# A nanobody against GABARAPL2

The target is gamma-aminobutyric acid receptor-associated protein-like 2 (GABARAPL2), a member of the ATG8 family of autophagy proteins. The site spans an exposed strand, a neighboring helix and nearby loops. Every structure and every change in binding here comes from computation, not measurement.

Target sequence: MKWMFKEDHSLEHRCVESAKIRNKYPDRVPVIVEKVSGSQIVDIDKRKYLVPSDITVAQFMWIIRKRIQLPSEKAIFLFVDKTVPQSSLTMGQLYEKEKDEDGFLYVAYSGENTFGY

Starting nanobody: QWQLVESGGGLVQAGGSLRLSCTASGFTFSDAFLGWYRQTAGNEREWVAFISDLGEKDYADSVEGRFTISRDNAKNTVYLQMNSLKPEDTAVYYCAAYLDDPDSEIIDAYWGQGTPVTVSS

This is the structural model for those sequences.
Amino acid sequence: MKWMFKEDHSLEHRCVESAKIRNKYPDRVPVIVEKVSGSQIVDIDKRKYLVPSDITVAQFMWIIRKRIQLPSEKAIFLFVDKTVPQSSLTMGQLYEKEKDEDGFLYVAYSGENTFGY
Amino acid sequence: QWQLVESGGGLVQAGGSLRLSCTASGFTFSDAFLGWYRQTAGNEREWVAFISDLGEKDYADSVEGRFTISRDNAKNTVYLQMNSLKPEDTAVYYCAAYLDDPDSEIIDAYWGQGTPVTVSS
């Protein structure tokens, strides 16, 4: 998947920014949220989030649904490295397991249950 | 100043019931996502139940069918009704509130001080 955040910001800038966030907000994890290319779901208007480390993946999914105003009956799927994360993990646990080399956690969302493995 | 105050904890026999309450002030309660967590000594805090600002509910597998989360926005209060209690439910119970301001990148998180629950056999 092509991440617009990586296209818009150099690796050096992303590393500096994630380190600054972690230092200033030690109870937050820096997360990038972008739509899977070609998905029919609504685009999110902001892609960078400072997420409390103690909320679960399931709880974060509800926040994303609210941001895109997705009706509760419509499906959304979250992907990290093309894999659906376990919904009971905390965002802090997911961050430590799956953070990128730049110190951001990259989360893709789609209205379809397939990432195109 | 944001504040969350838990109450209703105590000692109860196995099979019994308790109702926990958490009263909030200093933020717009109706906009918040609310949760209950619990913690035993030496362990990470464990999620128990969640209720969205729209009333959507979810539970950890270990408590589903026994615990019910609810909210009363007029009283700025979230509840956890705990039925069929087991010794394994013994923990300090915390309420949490999360506010997502659409103009902010930062998701606010607030925690109560906890209320201890002991379930005896």

Numbering runs sequentially along each chain, without an antibody scheme. All swaps are in the binder, whose binding loops are CDR1, CDR2 and CDR3. Each trial modifies the running best, initially the starting nanobody, and only improvements carry forward.

## CDR1 and CDR3

Trial 1. Does the Leu34Phe variant bind more tightly or more loosely than the running best?

Result: Neither; it is predicted to bind about as well. Neither leucine nor phenylalanine at this CDR1 position keeps a contact with the target, which may be why the extra bulk matters little.

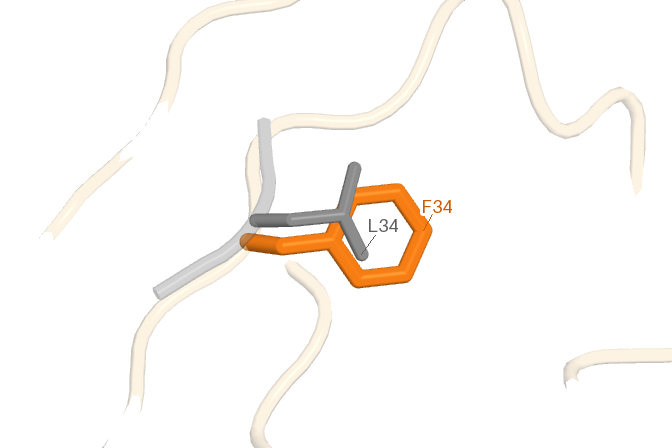
Leu34Phe, with the old side chain gray and the new one orange; target residues, blue in close-ups, are too distant to appear here. In every panel, a dashed line is a polar contact in that particular model; the discussion ignores those that don't recur across predictions.

Trial 2. Would Asp103Trp with Ile107Arg make a stronger or a weaker candidate?

Result: Far weaker, the prediction suggests. In CDR3, Asp103 only grazes target Lys46, but Ile107 nestles against target Val51, Pro52, Phe60 and Ile63 while its backbone hydrogen-bonds to Arg28 and Leu50. The variant cannot be placed reliably. A charge in that hydrophobic patch is a plausible cause, though the swaps are not separated.

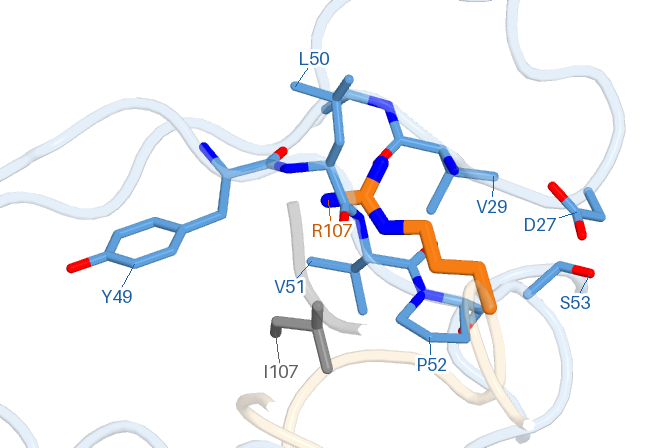
Ile107Arg, laid onto the earlier design's pose, near target Tyr49, Leu50, Val51 and Pro52.

Trial 3. Is Glu105Tyr with Ile107Met an improvement or a regression?

Result: A large predicted regression. Binder Glu105 normally forms a salt bridge with target Lys48 and pairs its backbone with Leu50. Tyrosine removes that charge, while methionine replaces a branched side chain with a longer, flexible one. No dependable binding arrangement emerges to show which matters more.

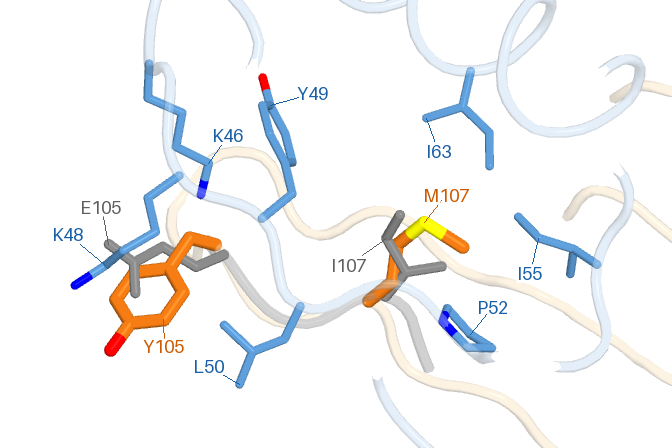
Glu105Tyr and Ile107Met beside target Lys48, Leu50, Pro52 and Ile63.

Trial 4. Does Phe33Gly leave binding better or worse?

Result: Worse, as modelled. The CDR1 ring of Phe33 rests against Trp62, Ile63 and Lys66 on the target helix, whereas glycine merely brushes Trp62. Contacts shift elsewhere too, including a new salt bridge from binder Asp108 to target Arg28, but apparently none makes up for the ring.

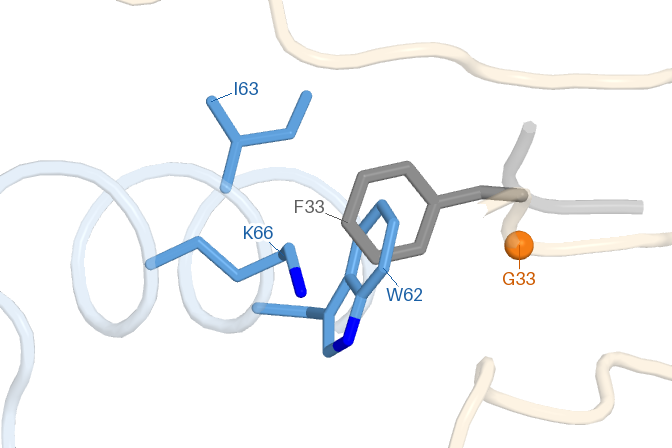
Phe33Gly facing target Trp62, Ile63 and Lys66.

Trial 5. Does the variant with Asp101Tyr and Glu105Tyr bind more tightly than the running best?

Result: No; predicted binding is weaker. Both CDR3 positions keep their backbone hydrogen bonds, to target Arg67 and Leu50 respectively. Tyr105 lies against target Lys46 and Lys48, but the salt bridge is gone, and losing two acids near this basic surface may be costly. Since Tyr105 allows a defined complex here, Met107 becomes the likelier culprit in trial 3.

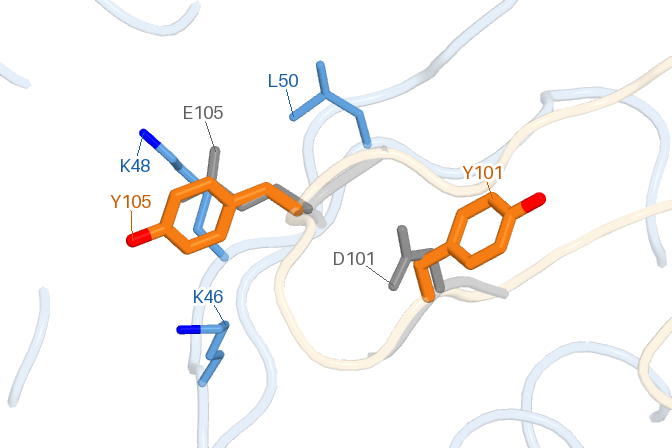
Asp101Tyr and Glu105Tyr with target Lys46, Lys48 and Leu50.

Trial 6. Does Phe33Asn make the nanobody bind more tightly or more loosely?

Result: More loosely, by prediction. Small, polar asparagine only skims target Trp62 and Ile63. Together with the glycine result, this suggests that the helix needs a broad nonpolar partner at binder position 33.

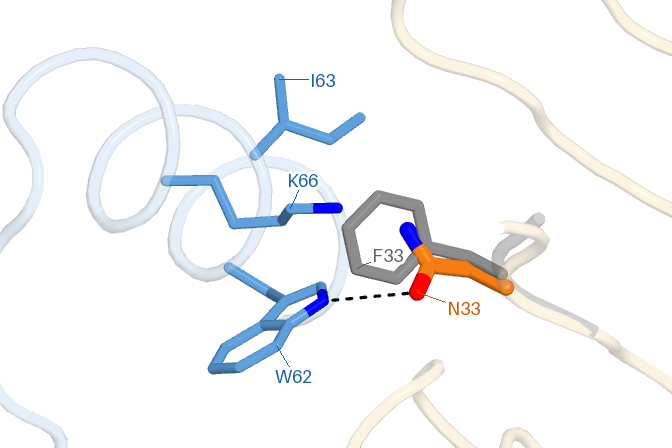
Phe33Asn beside target Trp62, Ile63 and Lys66.

## CDR3 between the strand and the helix

Trial 7. Would Tyr98His with Ile107Glu be a stronger or a weaker candidate?

Result: Much weaker, the model suggests. Binder Tyr98 originally leans on target Pro52 and Ile55, but the variant has no trustworthy placement. Histidine shrinks that ring, and glutamate would bring a charge into the greasy surroundings of position 107. Either could contribute.

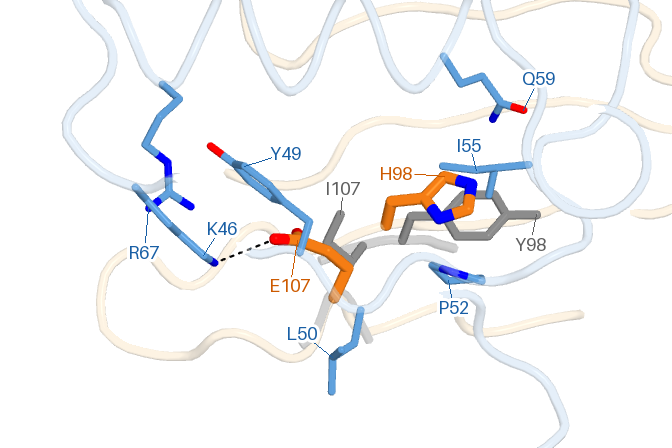
Tyr98His and Ile107Glu near target Leu50, Pro52, Ile55 and Gln59.

Trial 8. Is Asp100Phe with Asp101Ser an improvement or a regression?

Result: A regression in computed binding. Phe100 still touches target Ile63 and Arg67, and Ser101 keeps the backbone hydrogen bond to Arg67. However, the salt bridge from binder Asp100 to that arginine disappears, and binder Ile107 loses contact with target Phe60. The missing negative charge is a reasonable explanation, though neither swap is tested alone.

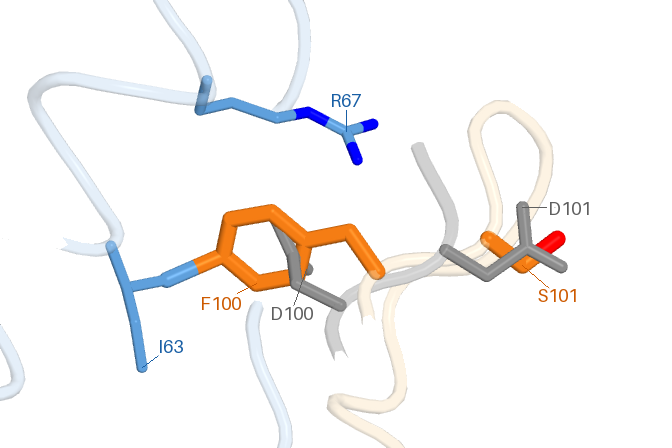
Asp100Phe and Asp101Ser with target Ile63 and Arg67.

Trial 9. Does Tyr98Val leave binding better or worse?

Result: Neither; predicted binding looks about equal. Valine gives up the ring's packing against target Pro52 and Ile55 for glancing contacts. Meanwhile, binder Asp108 gains a salt bridge to target Arg28, which may compensate. Tyr98 stays.

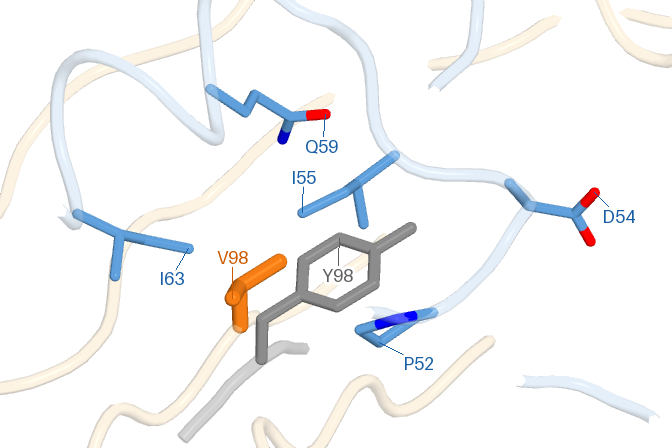
Tyr98Val near target Pro52, Ile55, Gln59 and Ile63.

Trial 10. Does the variant with Pro102Glu and Ile107Asp bind more tightly?

Result: No; binding is expected to be far weaker. The backbone of binder Pro102 ordinarily hydrogen-bonds to target Arg67, but this variant finds no convincing position on the target. Burying aspartate in place of Ile107 would mean stripping water from a charge, a likely penalty, although losing the proline could also matter.

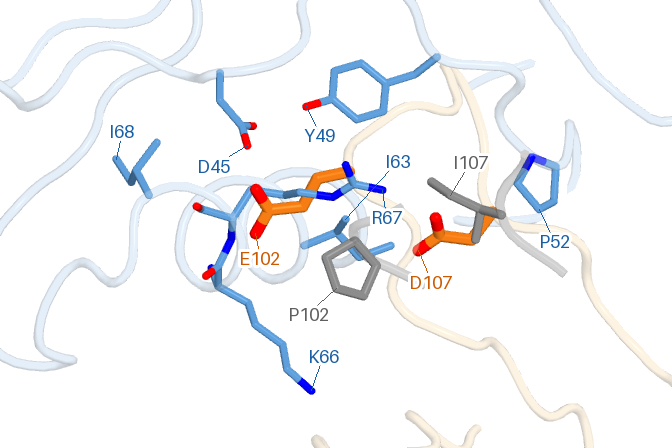
Pro102Glu and Ile107Asp, laid onto the earlier design's pose, near target Tyr49, Pro52, Ile63 and Arg67.

## CDR2 and CDR3

Trial 11. Does the Ser52Asn variant bind more tightly or more loosely?

Result: More tightly, by prediction, and it becomes the running best. Serine at this CDR2 position has no lasting contact, while the longer asparagine reaches target Trp62. Binder Asp58 also meets that ring as Glu56 leaves it. A better fit around the tryptophan probably explains the gain, which comes despite binder Ile107 losing touch with target Phe60.

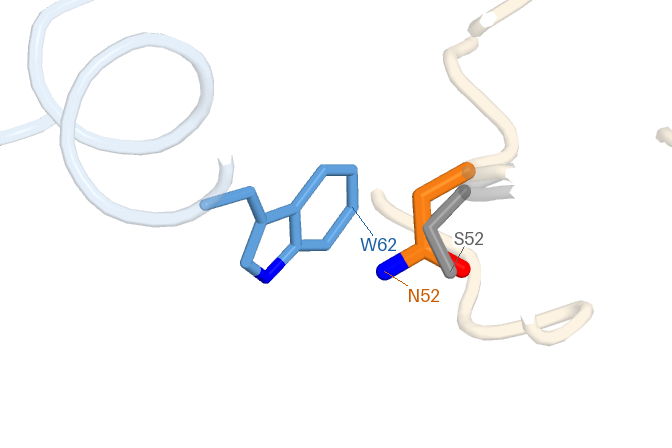
Ser52Asn next to target Trp62.

Trial 12. Would Ser104Tyr give a stronger or a weaker candidate?

Result: Far weaker, according to the model. Binder Ser104 hydrogen-bonds to target Arg67 through its backbone. Tyrosine could in principle do the same, yet no reliable complex is found. Its bulk may disrupt the shape or fit of CDR3.

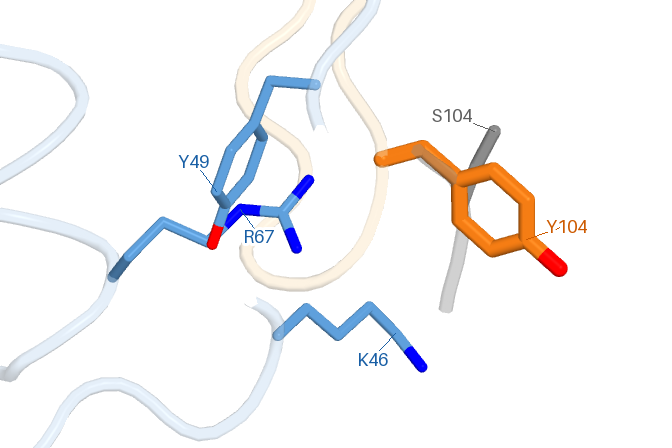
Ser104Tyr, laid onto the earlier design's pose, with target Lys46, Tyr49 and Arg67.

Trial 13. Is Lys57Thr an improvement or a regression?

Result: Neither; it is predicted to perform on par. Both residues at this CDR2 position only graze target Trp62, so there seems little to gain or lose. The running best is unchanged.

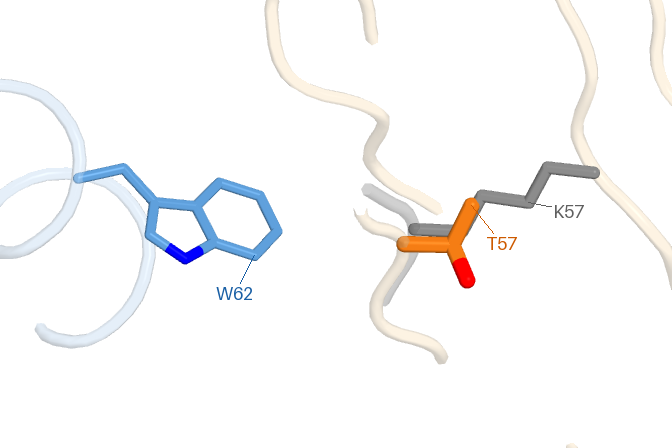
Lys57Thr near target Trp62.

Trial 14. Does Asp108Pro leave binding better or worse?

Result: Worse, as computed. Either residue makes only slight contact with target Arg28, so local contacts do not explain the loss. Farther away, binder Pro102 loses its backbone hydrogen bond to target Arg67, hinting that the new proline bends CDR3 unfavorably.

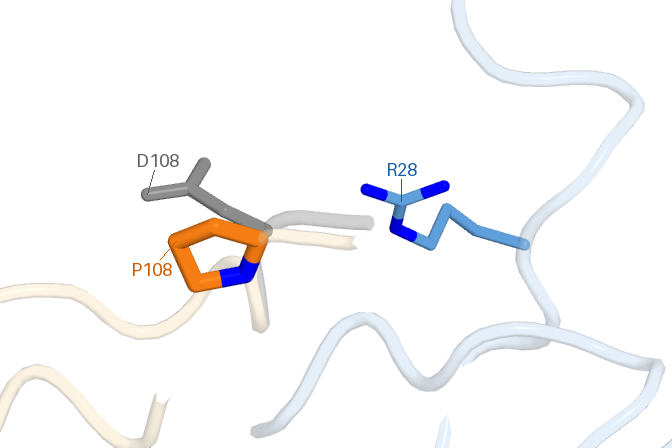
Asp108Pro beside target Arg28.

Trial 15. Does the variant with Lys57Thr and Glu105Pro bind more tightly than the running best?

Result: Yes, it is predicted to bind more tightly, and both swaps carry forward. Thr57 still just brushes target Trp62 and is neutral alone, which points to Pro105. The proline gives up the salt bridge to target Lys48, but sits against Lys48 and Leu50 and retains backbone pairing with Leu50.

Binder Asp100 gains a salt bridge to target Lys46, and the backbones of binder Asp101 and Ser104 switch from target Arg67 to Lys46. Proline may hold the loop in a shape that suits this network.

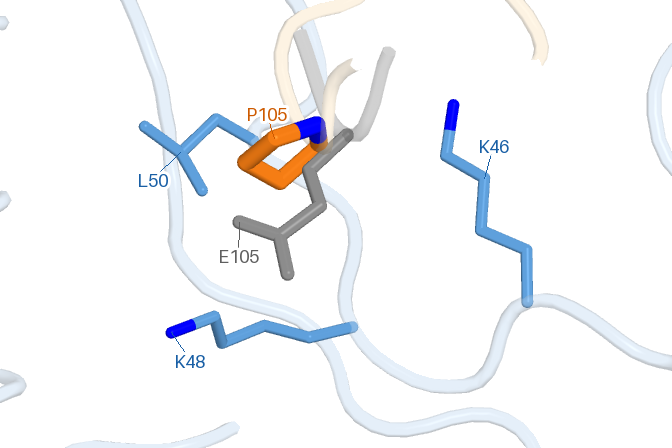
Glu105Pro with target Lys46, Lys48 and Leu50.

Trial 16. Do Asp101Pro and Pro102Asp together make binding tighter or looser?

Result: Tighter, as modelled, and both join the running best. The backbone at position 101 now hydrogen-bonds to target Arg67 as well as Lys46. Position 102 trades its backbone bond to Arg67 for a salt bridge, and binder Asp100 adds a backbone bond to the same arginine. The exchange appears to position charge and rigidity better, with credit belonging to the pair.

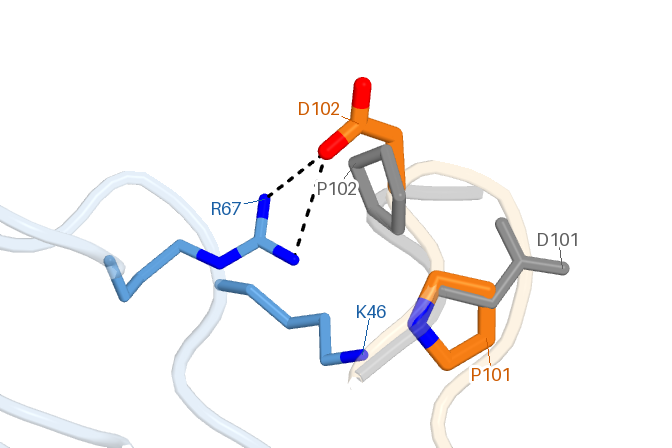
Asp101Pro and Pro102Asp facing target Lys46 and Arg67.

Trial 17. Would Ala109Ser make a stronger or a weaker candidate?

Result: Neither; it seems equivalent in the prediction. Alanine at this CDR3 position lightly touches target Arg28 and Pro52, while serine hydrogen-bonds to Arg28. Such a bond may simply replace one with water. Ala109 stays.

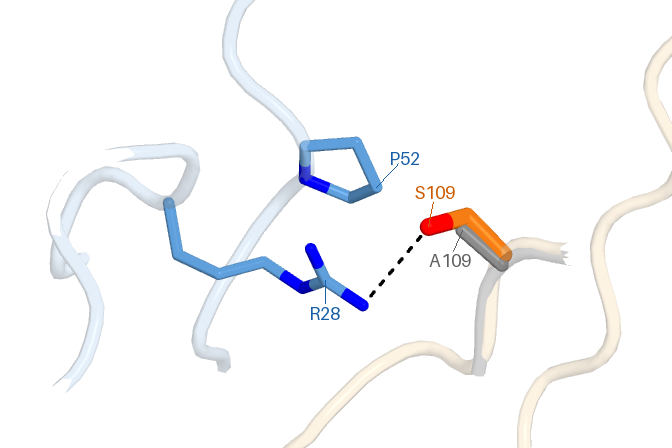
Ala109Ser near target Arg28 and Pro52.

Trial 18. Is Asp53Asn with Tyr98Val an improvement or a regression?

Result: A large regression in predicted binding. In CDR2, Asn53 loses the aspartate's packing and salt bridge with target Lys66. Val98 loses packing against target Pro52 and Ile55, plus a hydrogen bond to Asp54. Binder Asp31 and Tyr37 also let go of target Lys66 and Asp54, respectively.

Valine's neutrality in trial 9 casts suspicion on Asp53Asn. However, Tyr98 lacks the Asp54 bond in that earlier design, so both swaps may matter here.

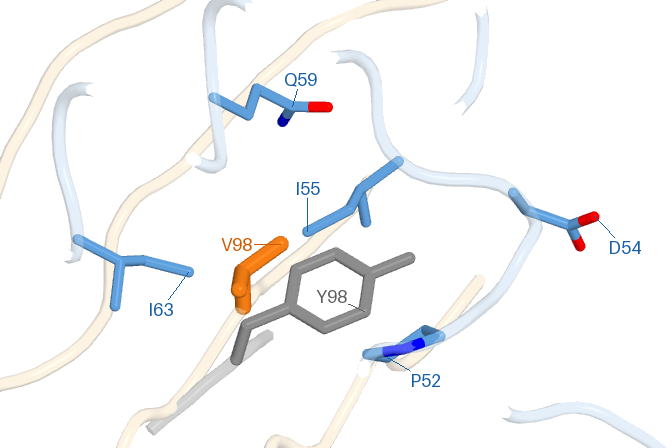
Tyr98Val with target Pro52, Asp54, Ile55 and Gln59.

## The whole interface

The overall best comes from trial 16 and carries Ser52Asn, Lys57Thr, Asp101Pro, Pro102Asp and Glu105Pro. It is predicted to bind far better than the starting nanobody, with a confidently modelled interface.

Final sequence: QWQLVESGGGLVQAGGSLRLSCTASGFTFSDAFLGWYRQTAGNEREWVAFINDLGETDYADSVEGRFTISRDNAKNTVYLQMNSLKPEDTAVYYCAAYLDPDDSPIIDAYWGQGTPVTVSS

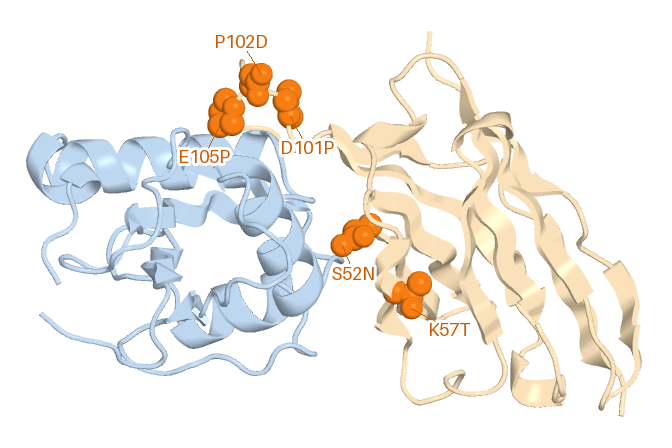
The final complex, with the target pale blue, the binder pale orange and side chains that differ from the start as orange spheres.

Along the target strand, the predictions favor backbone pairing with Leu50 from binder positions 105 and 107, with proline at 105 and branched, hydrophobic isoleucine at 107. At the helix, they favor an aromatic ring at binder position 33 and asparagine at 52, both against target Trp62. Binder Tyr37, Trp47, Phe50, Ile106 and Trp111 supply further packing, though no trial tests them.

Target Lys46, Lys66 and Arg67 appear to want well-placed acids, supplied by binder Asp53, Asp100 and Asp102, alongside backbone hydrogen bonds from Pro101 and a small Ser104.

The predictions argue against shrinking binder Phe33, putting tyrosine at 104 or proline at 108, and removing the acids at 53 or 100, though those acids change only in paired swaps. Above all, they favor keeping Ile107: every variant that replaces it, always alongside another swap, fares far worse.